Nanobody changes against a NIPSNAP domain-containing protein

A tryptophan on a helix is the most distinctive residue of this site on the target, a NIPSNAP domain-containing protein from Actinomycetes. The surrounding helices, strands and loops supply a mix of acidic side chains, arginines and nonpolar groups.

Target sequence: MPATTQVRTYTVREGLLDEWVRRWQEEIVPLRLKFGFCLGGAWIDRERHHFIWEISFEGPETFAERNRHYWDSPEREAMALNPEDYLLSTDVREVTRVY

Starting nanobody: QVQLVESGGGLVQAGGSLRLSCAASGFTVRKYTVAWFRRAPGKEREFVAYIRSSGNTTEYTDSVKGRFTISRDHAKNTVSLQMNSLRPEDTAVYYCAKKLSIDDPTYGYWGQGTRVTVSA

Modelled complex:
Amino acid sequence: MPATTQVRTYTVREGLLDEWVRRWQEEIVPLRLKFGFCLGGAWIDRERHHFIWEISFEGPETFAERNRHYWDSPEREAMALNPEDYLLSTDVREVTRVY
Amino acid sequence: QVQLVESGGGLVQAGGSLRLSCAASGFTVRKYTVAWFRRAPGKEREFVAYIRSSGNTTEYTDSVKGRFTISRDHAKNTVSLQMNSLRPEDTAVYYCAKKLSIDDPTYGYWGQGTRVTVSA
Repeated sequence: MPATTQVRTYTVREGLLDEWVRRWQEEIVPLRLKFGFCLGGAWIDRERHHFIWEISFEGPETFAERNRHYWDSPEREAMALNPEDYLLSTDVREVTRVY
Repeated sequence: QVQLVESGGGLVQAGGSLRLSCAASGFTVRKYTVAWFRRAPGKEREFVAYIRSSGNTTEYTDSVKGRFTISRDHAKNTVSLQMNSLRPEDTAVYYCAKKLSIDDPTYGYWGQGTRVTVSA
């Protein structure tokens, strides 16, 4: 099955960008990897308060199905990090790799 | 397993009040956007109110503003809809719904609904 890739752009609440990056690295990344996602680049645009990252999945399930399992998991429920405390808005785009 | 169970519906006279409750299991209501929707006889399901996880931000459809209040109780893991000054037009089955995540604009989990009938 071809991989499904999303590019996610988050607008982060003023003053919280560095803390968001730290917690994303410490809490979100390990759990996403445990659930079989592949993580591409991750970037910040400090002037606009944006955090941008790539996430993909290739497997017997669809991305949407695996993402549901991730969010429904006891591990995600136990995670103290609540993105709504940090993010004003999100933009999620499914993309096709050309390079 | 995510479950949502609505309760508190019933028959009430116009001008009366009811409090609906949505008991959640399999997730923590504080962490997610939870909403109430309703479906009147012969009509499509419509949005009523939501409460976001951050800041207790709430929104209401225009026809219920000032009359309905959505709230949540973290200790009981419930979301409630206090409905005051009820009108016959509020007659509907009321559904509780949960978003999957901040990244998903749709509601992926629904309760079975609770029936509210407002008599003239």

All effects on binding described here come from structures computed by a prediction model, and none from a laboratory measurement. Numbering runs sequentially along each chain and follows no antibody scheme.

At the start, the binder's CDR1 loop lies by target W71 and E77, and CDR2 by target E84. CDR3 stretches from the helix carrying W71 to the target's strands. Each mutant is made from the parent, meaning the best design so far, and every change is in the binder.

1. Y32->H in CDR1, S53->D in CDR2 and P105->K in CDR3 together render the binder more potent in the prediction. Position 32 trades packing on target W71 for a hydrogen bond to target E77. D53 loses the serine's side-chain hydrogen bonds to target N82 and E84 but forms a salt bridge with target R13, despite sitting near the like charge of target D85. Binder S54 shifts its hydrogen bonding from E84 to D85, while position 105 has no stable contact before or after. No single change can take the credit, and all three pass into the new parent.

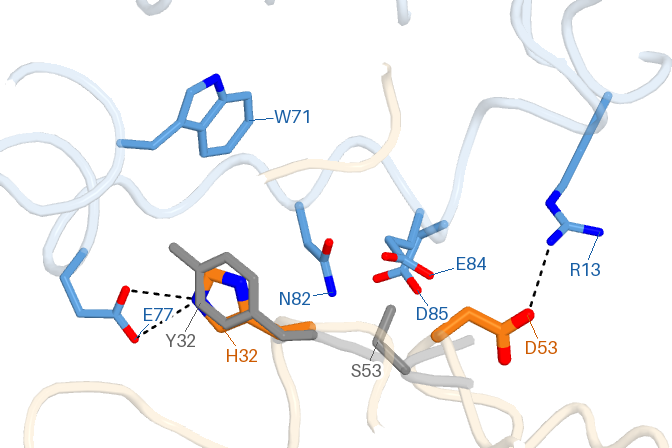
S53->D and Y32->H, with old side chains in gray, new ones in orange, and target R13, W71, E77, N82, E84 and D85 in blue. The close-ups each come from a single predicted structure, whose polar contacts are dashed; the text goes by what most predictions agree on, which may be fewer bonds.

2. With T106->E in CDR3, the binder is predicted to bind less well than the parent. Neither side chain keeps a contact with the target. The losses appear over in CDR2, including the salt bridge from binder D53 to target R13 and the hydrogen bond from binder R52 to the backbone of target L87. The effect may be indirect, and T106 stays.

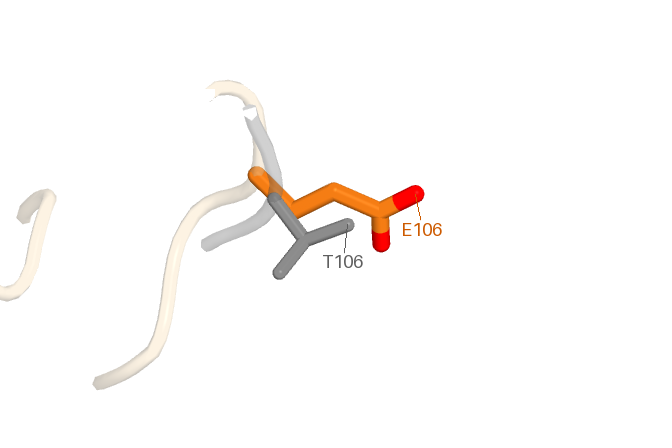
T106->E, with no target residue near enough to be drawn.

3. Relative to the parent, L100->D in CDR3 makes a far poorer predicted binder. The leucine rests against target R68 and W71, whereas the mutant cannot be placed reliably on the target. Aspartate could in principle pair with arginine, but this spot probably needs a nonpolar surface against the tryptophan ring. The change is dropped.

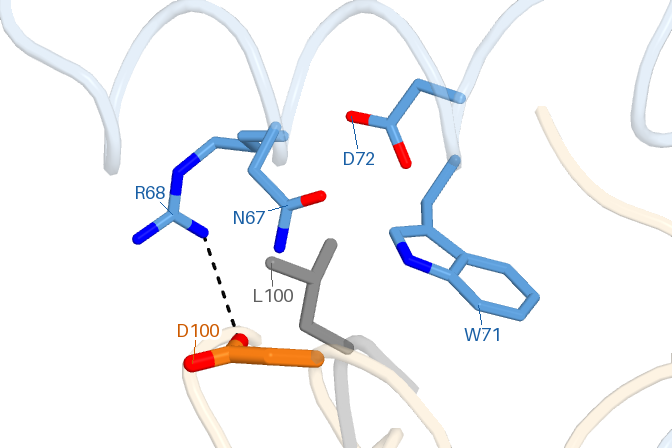
L100->D beside target N67, R68, W71 and D72.

4. With S54->K in CDR2, the modelled binder underperforms the parent by a wide margin. The serine hydrogen-bonds to target D85 through both backbone and side chain, and no convincing complex emerges with lysine. Although its charge complements D85, the long side chain may be unable to reproduce that close fit. S54 stays.

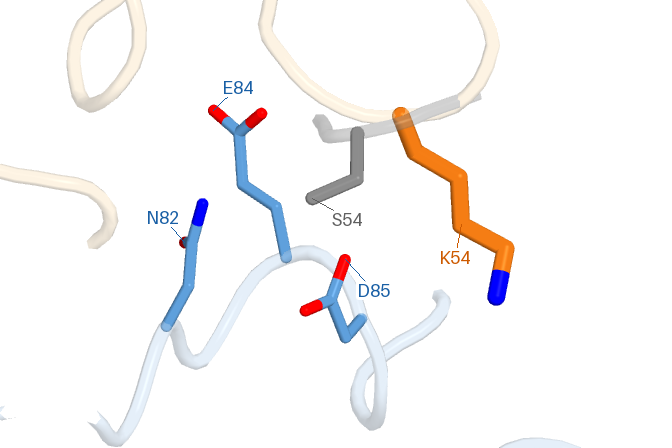
S54->K beside target N82, E84 and D85.

5. For Y109->N in CDR3, the predicted standing is far below the parent's. The tyrosine lies against target R68 and hydrogen-bonds to it and to target D72, while the mutant has no dependable binding arrangement. Asparagine can also form hydrogen bonds, but is probably too short to reach these partners. The parent keeps Y109.

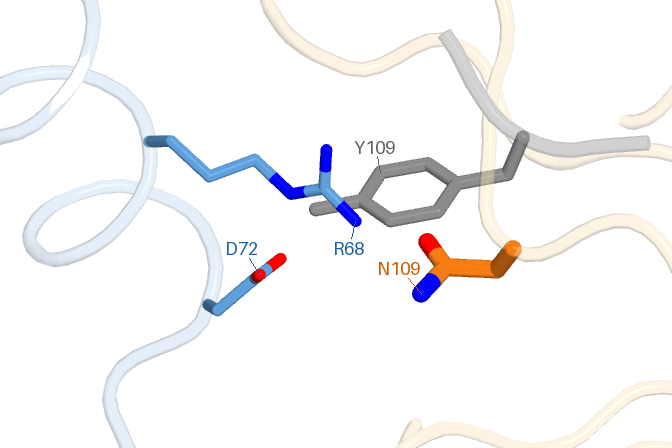
Y109->N beside target R68 and D72.

6. H32->Y in CDR1, with R52->K and T57->I in CDR2, is predicted to render the binder less potent. R52 forms a salt bridge with target E84 and hydrogen-bonds to the target backbone at E84 and L87, but K52 only grazes E84. Y32 returns from target E77 to W71, and position 57 makes no lasting contact either way. Losing arginine's broad, hydrogen-bonding tip is a plausible cause, though it is not tested alone. None of the changes is kept.

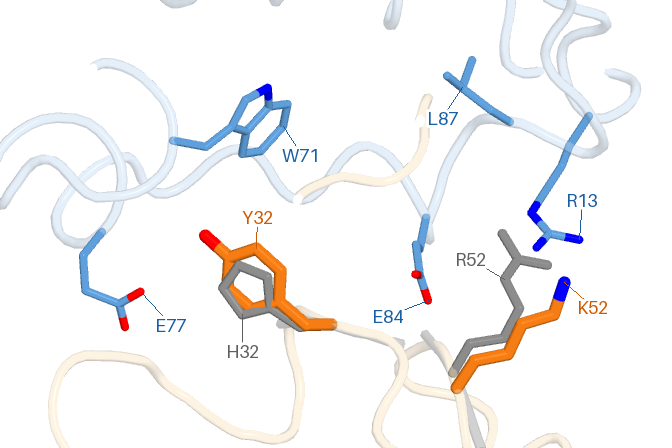
R52->K and H32->Y with target R13, W71, E77, E84 and L87.

7. With R52->E in CDR2 and S101->D and D103->Y in CDR3, the binder is expected to fall far short of the parent. In the parent, R52 pairs with target E84, S101 sits on target W71, and D103 forms a salt bridge with target R8 and a hydrogen bond to target Y10. The mutant gives no trustworthy complex. Removing these charge pairs and putting an acid near E84 could both hurt, but their effects cannot be separated. The set is discarded.

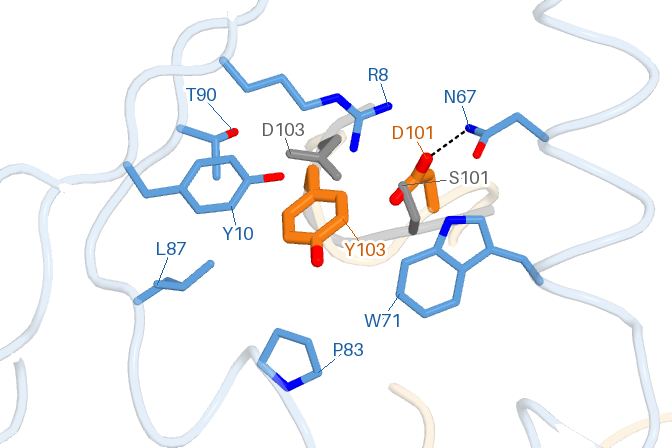
D103->Y and S101->D with target R8, Y10, N67, W71, P83, L87 and T90.

8. Compared with the parent, T33->H in CDR1 gives a much poorer computed binder. The threonine holds target E84 with backbone and side-chain hydrogen bonds, and with histidine the binder's placement becomes uncertain. The ring may be too bulky for so close an approach, and T33 remains.

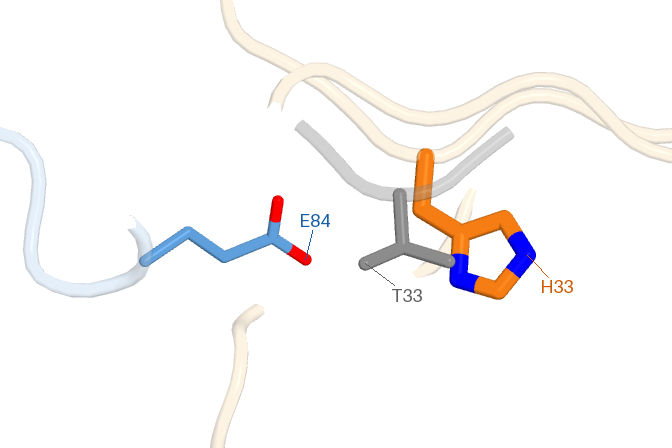
T33->H beside target E84.

9. With G55->R in CDR2, the binder is predicted to outperform the parent. The glycine has no stable contact, while the arginine packs against target R13. This brings positive charges together, but the flat ends of arginines can stack, and the added packing may outweigh the repulsion. This mutant becomes the parent.

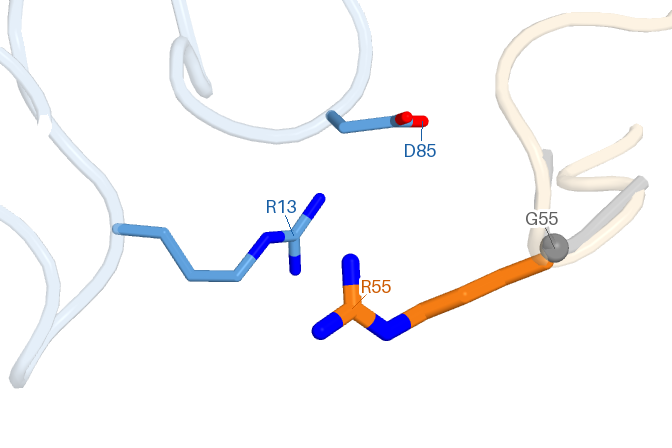
G55->R beside target R13 and D85.

10. The change S101->T in CDR3 places the binder below the parent in predicted binding. Both residues touch target W71, but their neighbors' contacts shift: binder L100 loses W71, and binder I102 gains it while leaving target E84 and L87. The extra methyl group seems to disturb how the loop sits. S101 is retained.

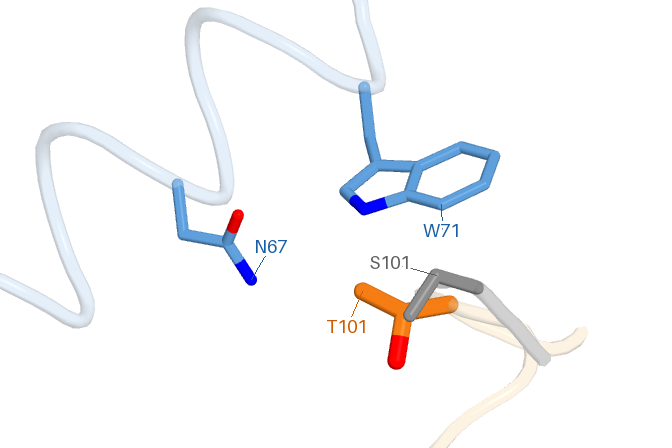
S101->T beside target N67 and W71.

11. H32->Y in CDR1, now on its own, leaves predicted potency about the same. The hydrogen bond to target E77 gives way to packing on target W71, apparently an even trade. This suggests that the other changes account for the results of mutants 1 and 6, although the parent here is different. H32 stays.

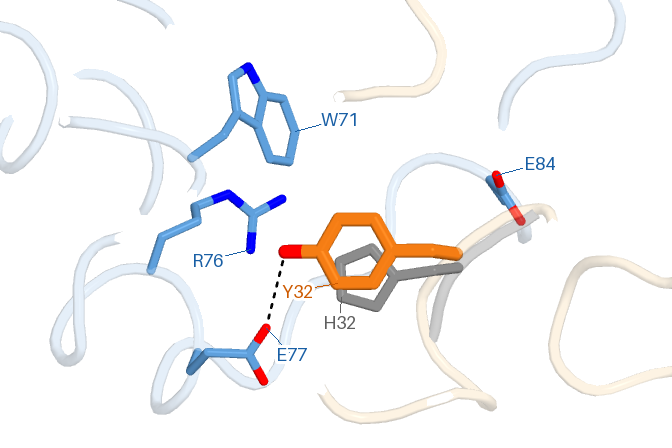
H32->Y with target W71, R76, E77 and E84.

12. With S101->L in CDR3, the modelled binder appears far weaker than the parent. The leucine still meets target W71, but binder L100 loses its contact with that ring. Binder D103 also loses its packing on target R8 and its hydrogen bond to target Y10. As with threonine, added bulk seems to unseat the neighbors, so the change is dropped.

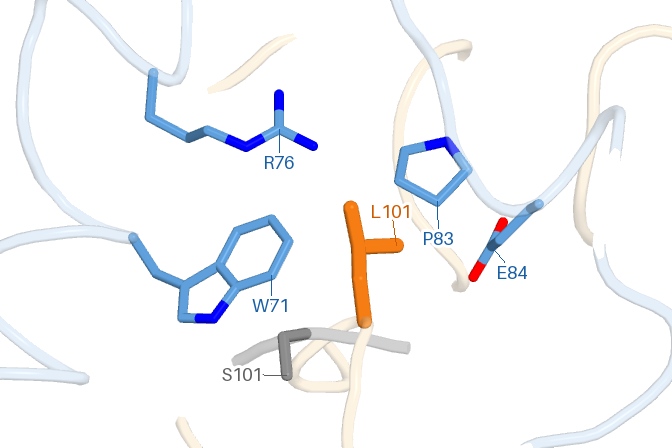
S101->L with target W71, R76, P83 and E84.

13. Relative to the parent, F27->V and H32->G in CDR1 plus S101->T in CDR3 make a far poorer predicted binder. In the parent, F27 brushes target E77, H32 hydrogen-bonds to it, and S101 contacts target W71. No reliable complex is found for the mutant. S101->T is already unfavorable alone, and the smaller CDR1 residues may also loosen their loop. The parent is unchanged.

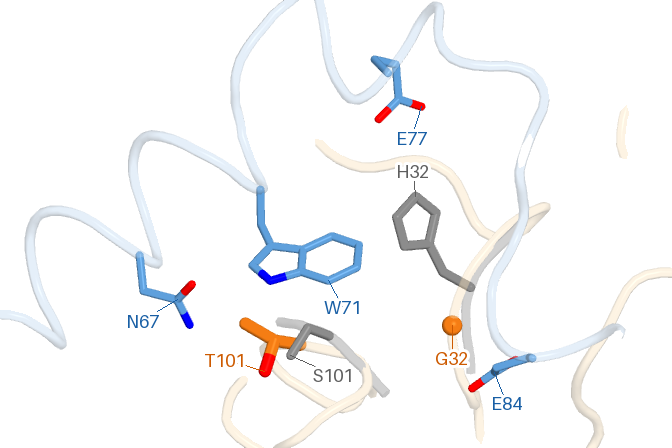
H32->G and S101->T with target N67, W71, E77 and E84.

14. With H32->K in CDR1, the binder underperforms the parent in the prediction. The lysine loses the hydrogen bond to target E77 and only skims target W71 and E84. Histidine and tyrosine each find a definite partner, so a ring may suit this position better than a flexible charged chain. The lysine is not kept.

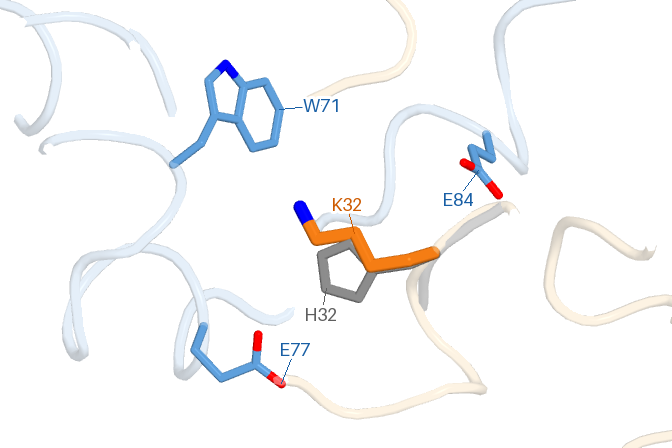
H32->K with target W71, E77 and E84.

15. For the set T28->S in CDR1, S54->M in CDR2 and Y109->V in CDR3, predicted binding ranks below the parent's. S28 and M54 keep their backbone hydrogen bonds to target E77 and D85 respectively but lose the side-chain ones, with methionine packing on D85 instead. V109 loses the tyrosine's hydrogen bonds to target R68 and D72, and target W71 meets binder I102 in place of L100. The lost polar contacts probably add up, and the set is dropped.

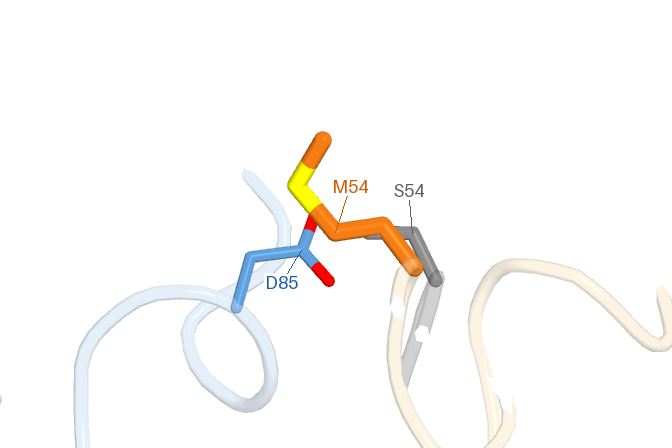
S54->M beside target D85.

16. G108->D in CDR3 is predicted to render the binder more potent. The glycine has no lasting contact, and the aspartate comes just within reach of target R68. Attraction between opposite charges may help, but so light a contact does not fully explain the gain. D108 joins the parent.

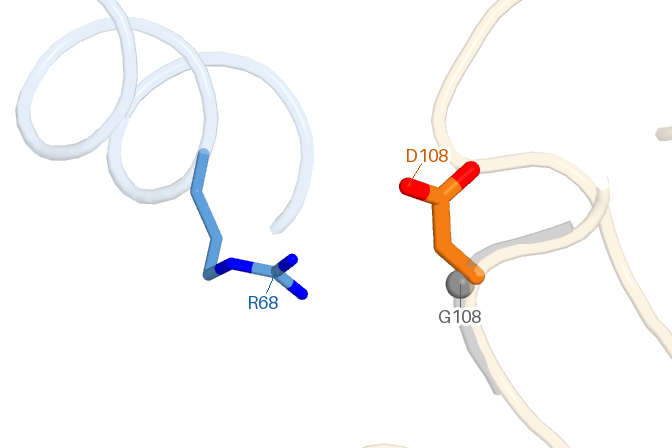
G108->D beside target R68.

17. With T28->R and K31->Q in CDR1 and L100->D in CDR3, the binder is expected to bind far less well than the parent. T28 hydrogen-bonds to target E77, K31 to the target backbone at E77 and M79, and L100 lies against target R68 and W71. The mutant cannot be positioned with confidence. L100->D alone has a similar effect, so this says little about the CDR1 changes. None is carried forward.

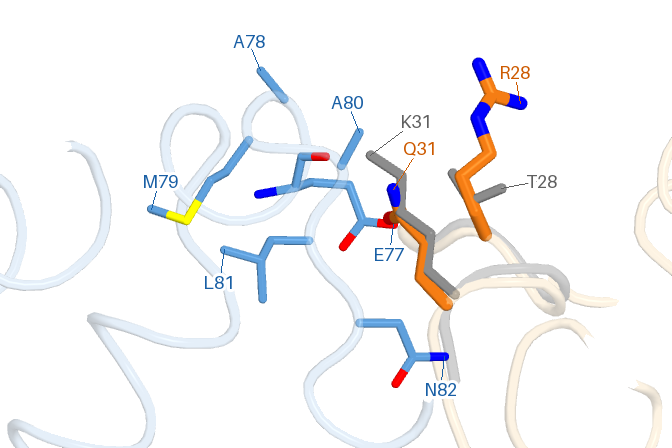
K31->Q and T28->R with the target stretch from E77 to N82.

18. Against the parent, D53->G in CDR2 makes a poorer predicted binder. Glycine keeps the backbone hydrogen bond to target E84 but no longer packs against it. Binder R52 and R55 also lose their packing on target E84 and R13 respectively. The aspartate's support for the loop seems to outweigh any repulsion from target D85, and D53 stays.

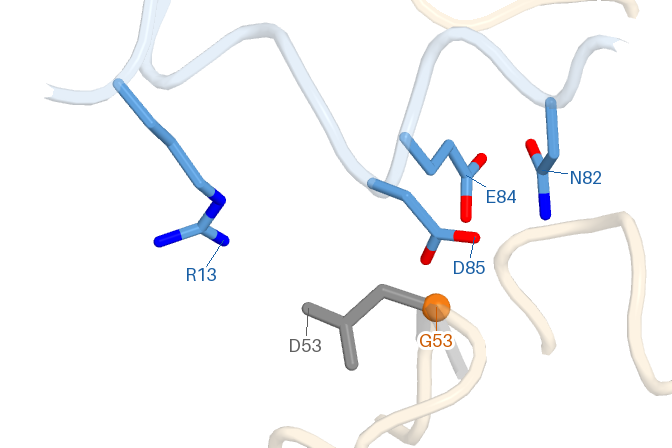
D53->G with target R13, N82, E84 and D85.

The best design overall is mutant 16, which carries Y32->H, S53->D, G55->R, P105->K and G108->D. It is predicted to bind far better than the starting nanobody, with moderate confidence in the modelled interface. In this complex, binder K105 also hydrogen-bonds to the backbone of target T90.

Final sequence: QVQLVESGGGLVQAGGSLRLSCAASGFTVRKHTVAWFRRAPGKEREFVAYIRDSRNTTEYTDSVKGRFTISRDHAKNTVSLQMNSLRPEDTAVYYCAKKLSIDDKTYDYWGQGTRVTVSA

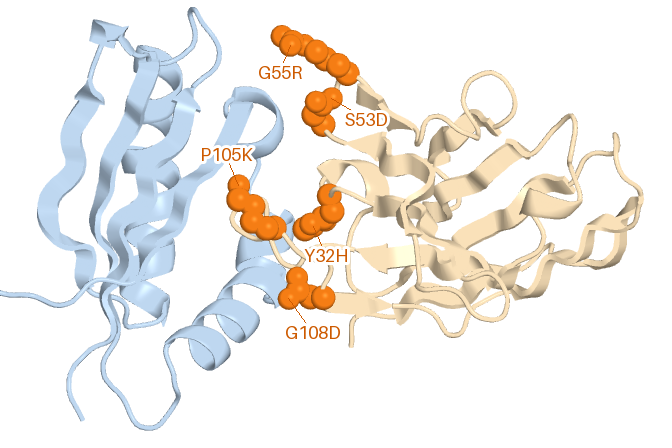
The whole final complex, with the target in pale blue, the binder in pale orange and the side chains that differ from the start as orange spheres.

Around target W71 and R68, the predictions favor a binder with nonpolar leucine at 100, small serine at 101, aspartate at 108 and a tyrosine at 109 that can reach target R68 and D72. Toward the target's strands, the best design keeps hydrophobic I102 against target P83, L87 and T90, and acidic D103 against target R8 and Y10, although neither position is tested alone.

Along the target loop carrying E84 and D85, the predictions favor small hydroxyl side chains at binder positions 33 and 54, aspartate at 53 and probably arginine at 52, with another arginine at 55 against target R13. Binder T28 and K31 supply hydrogen bonds around target E77, and position 32 does about equally well with histidine or tyrosine.

The predictions disfavor extra bulk at binder positions 33 and 101, an acid at 100 or 106, lysine at 32 or 54, and shortened side chains at 53 or 109. A nearby opposite charge on the target is a poor reason to replace a residue that already packs or hydrogen-bonds well. The single changes that improve predicted binding both add a side chain where a glycine has no stable contact to lose.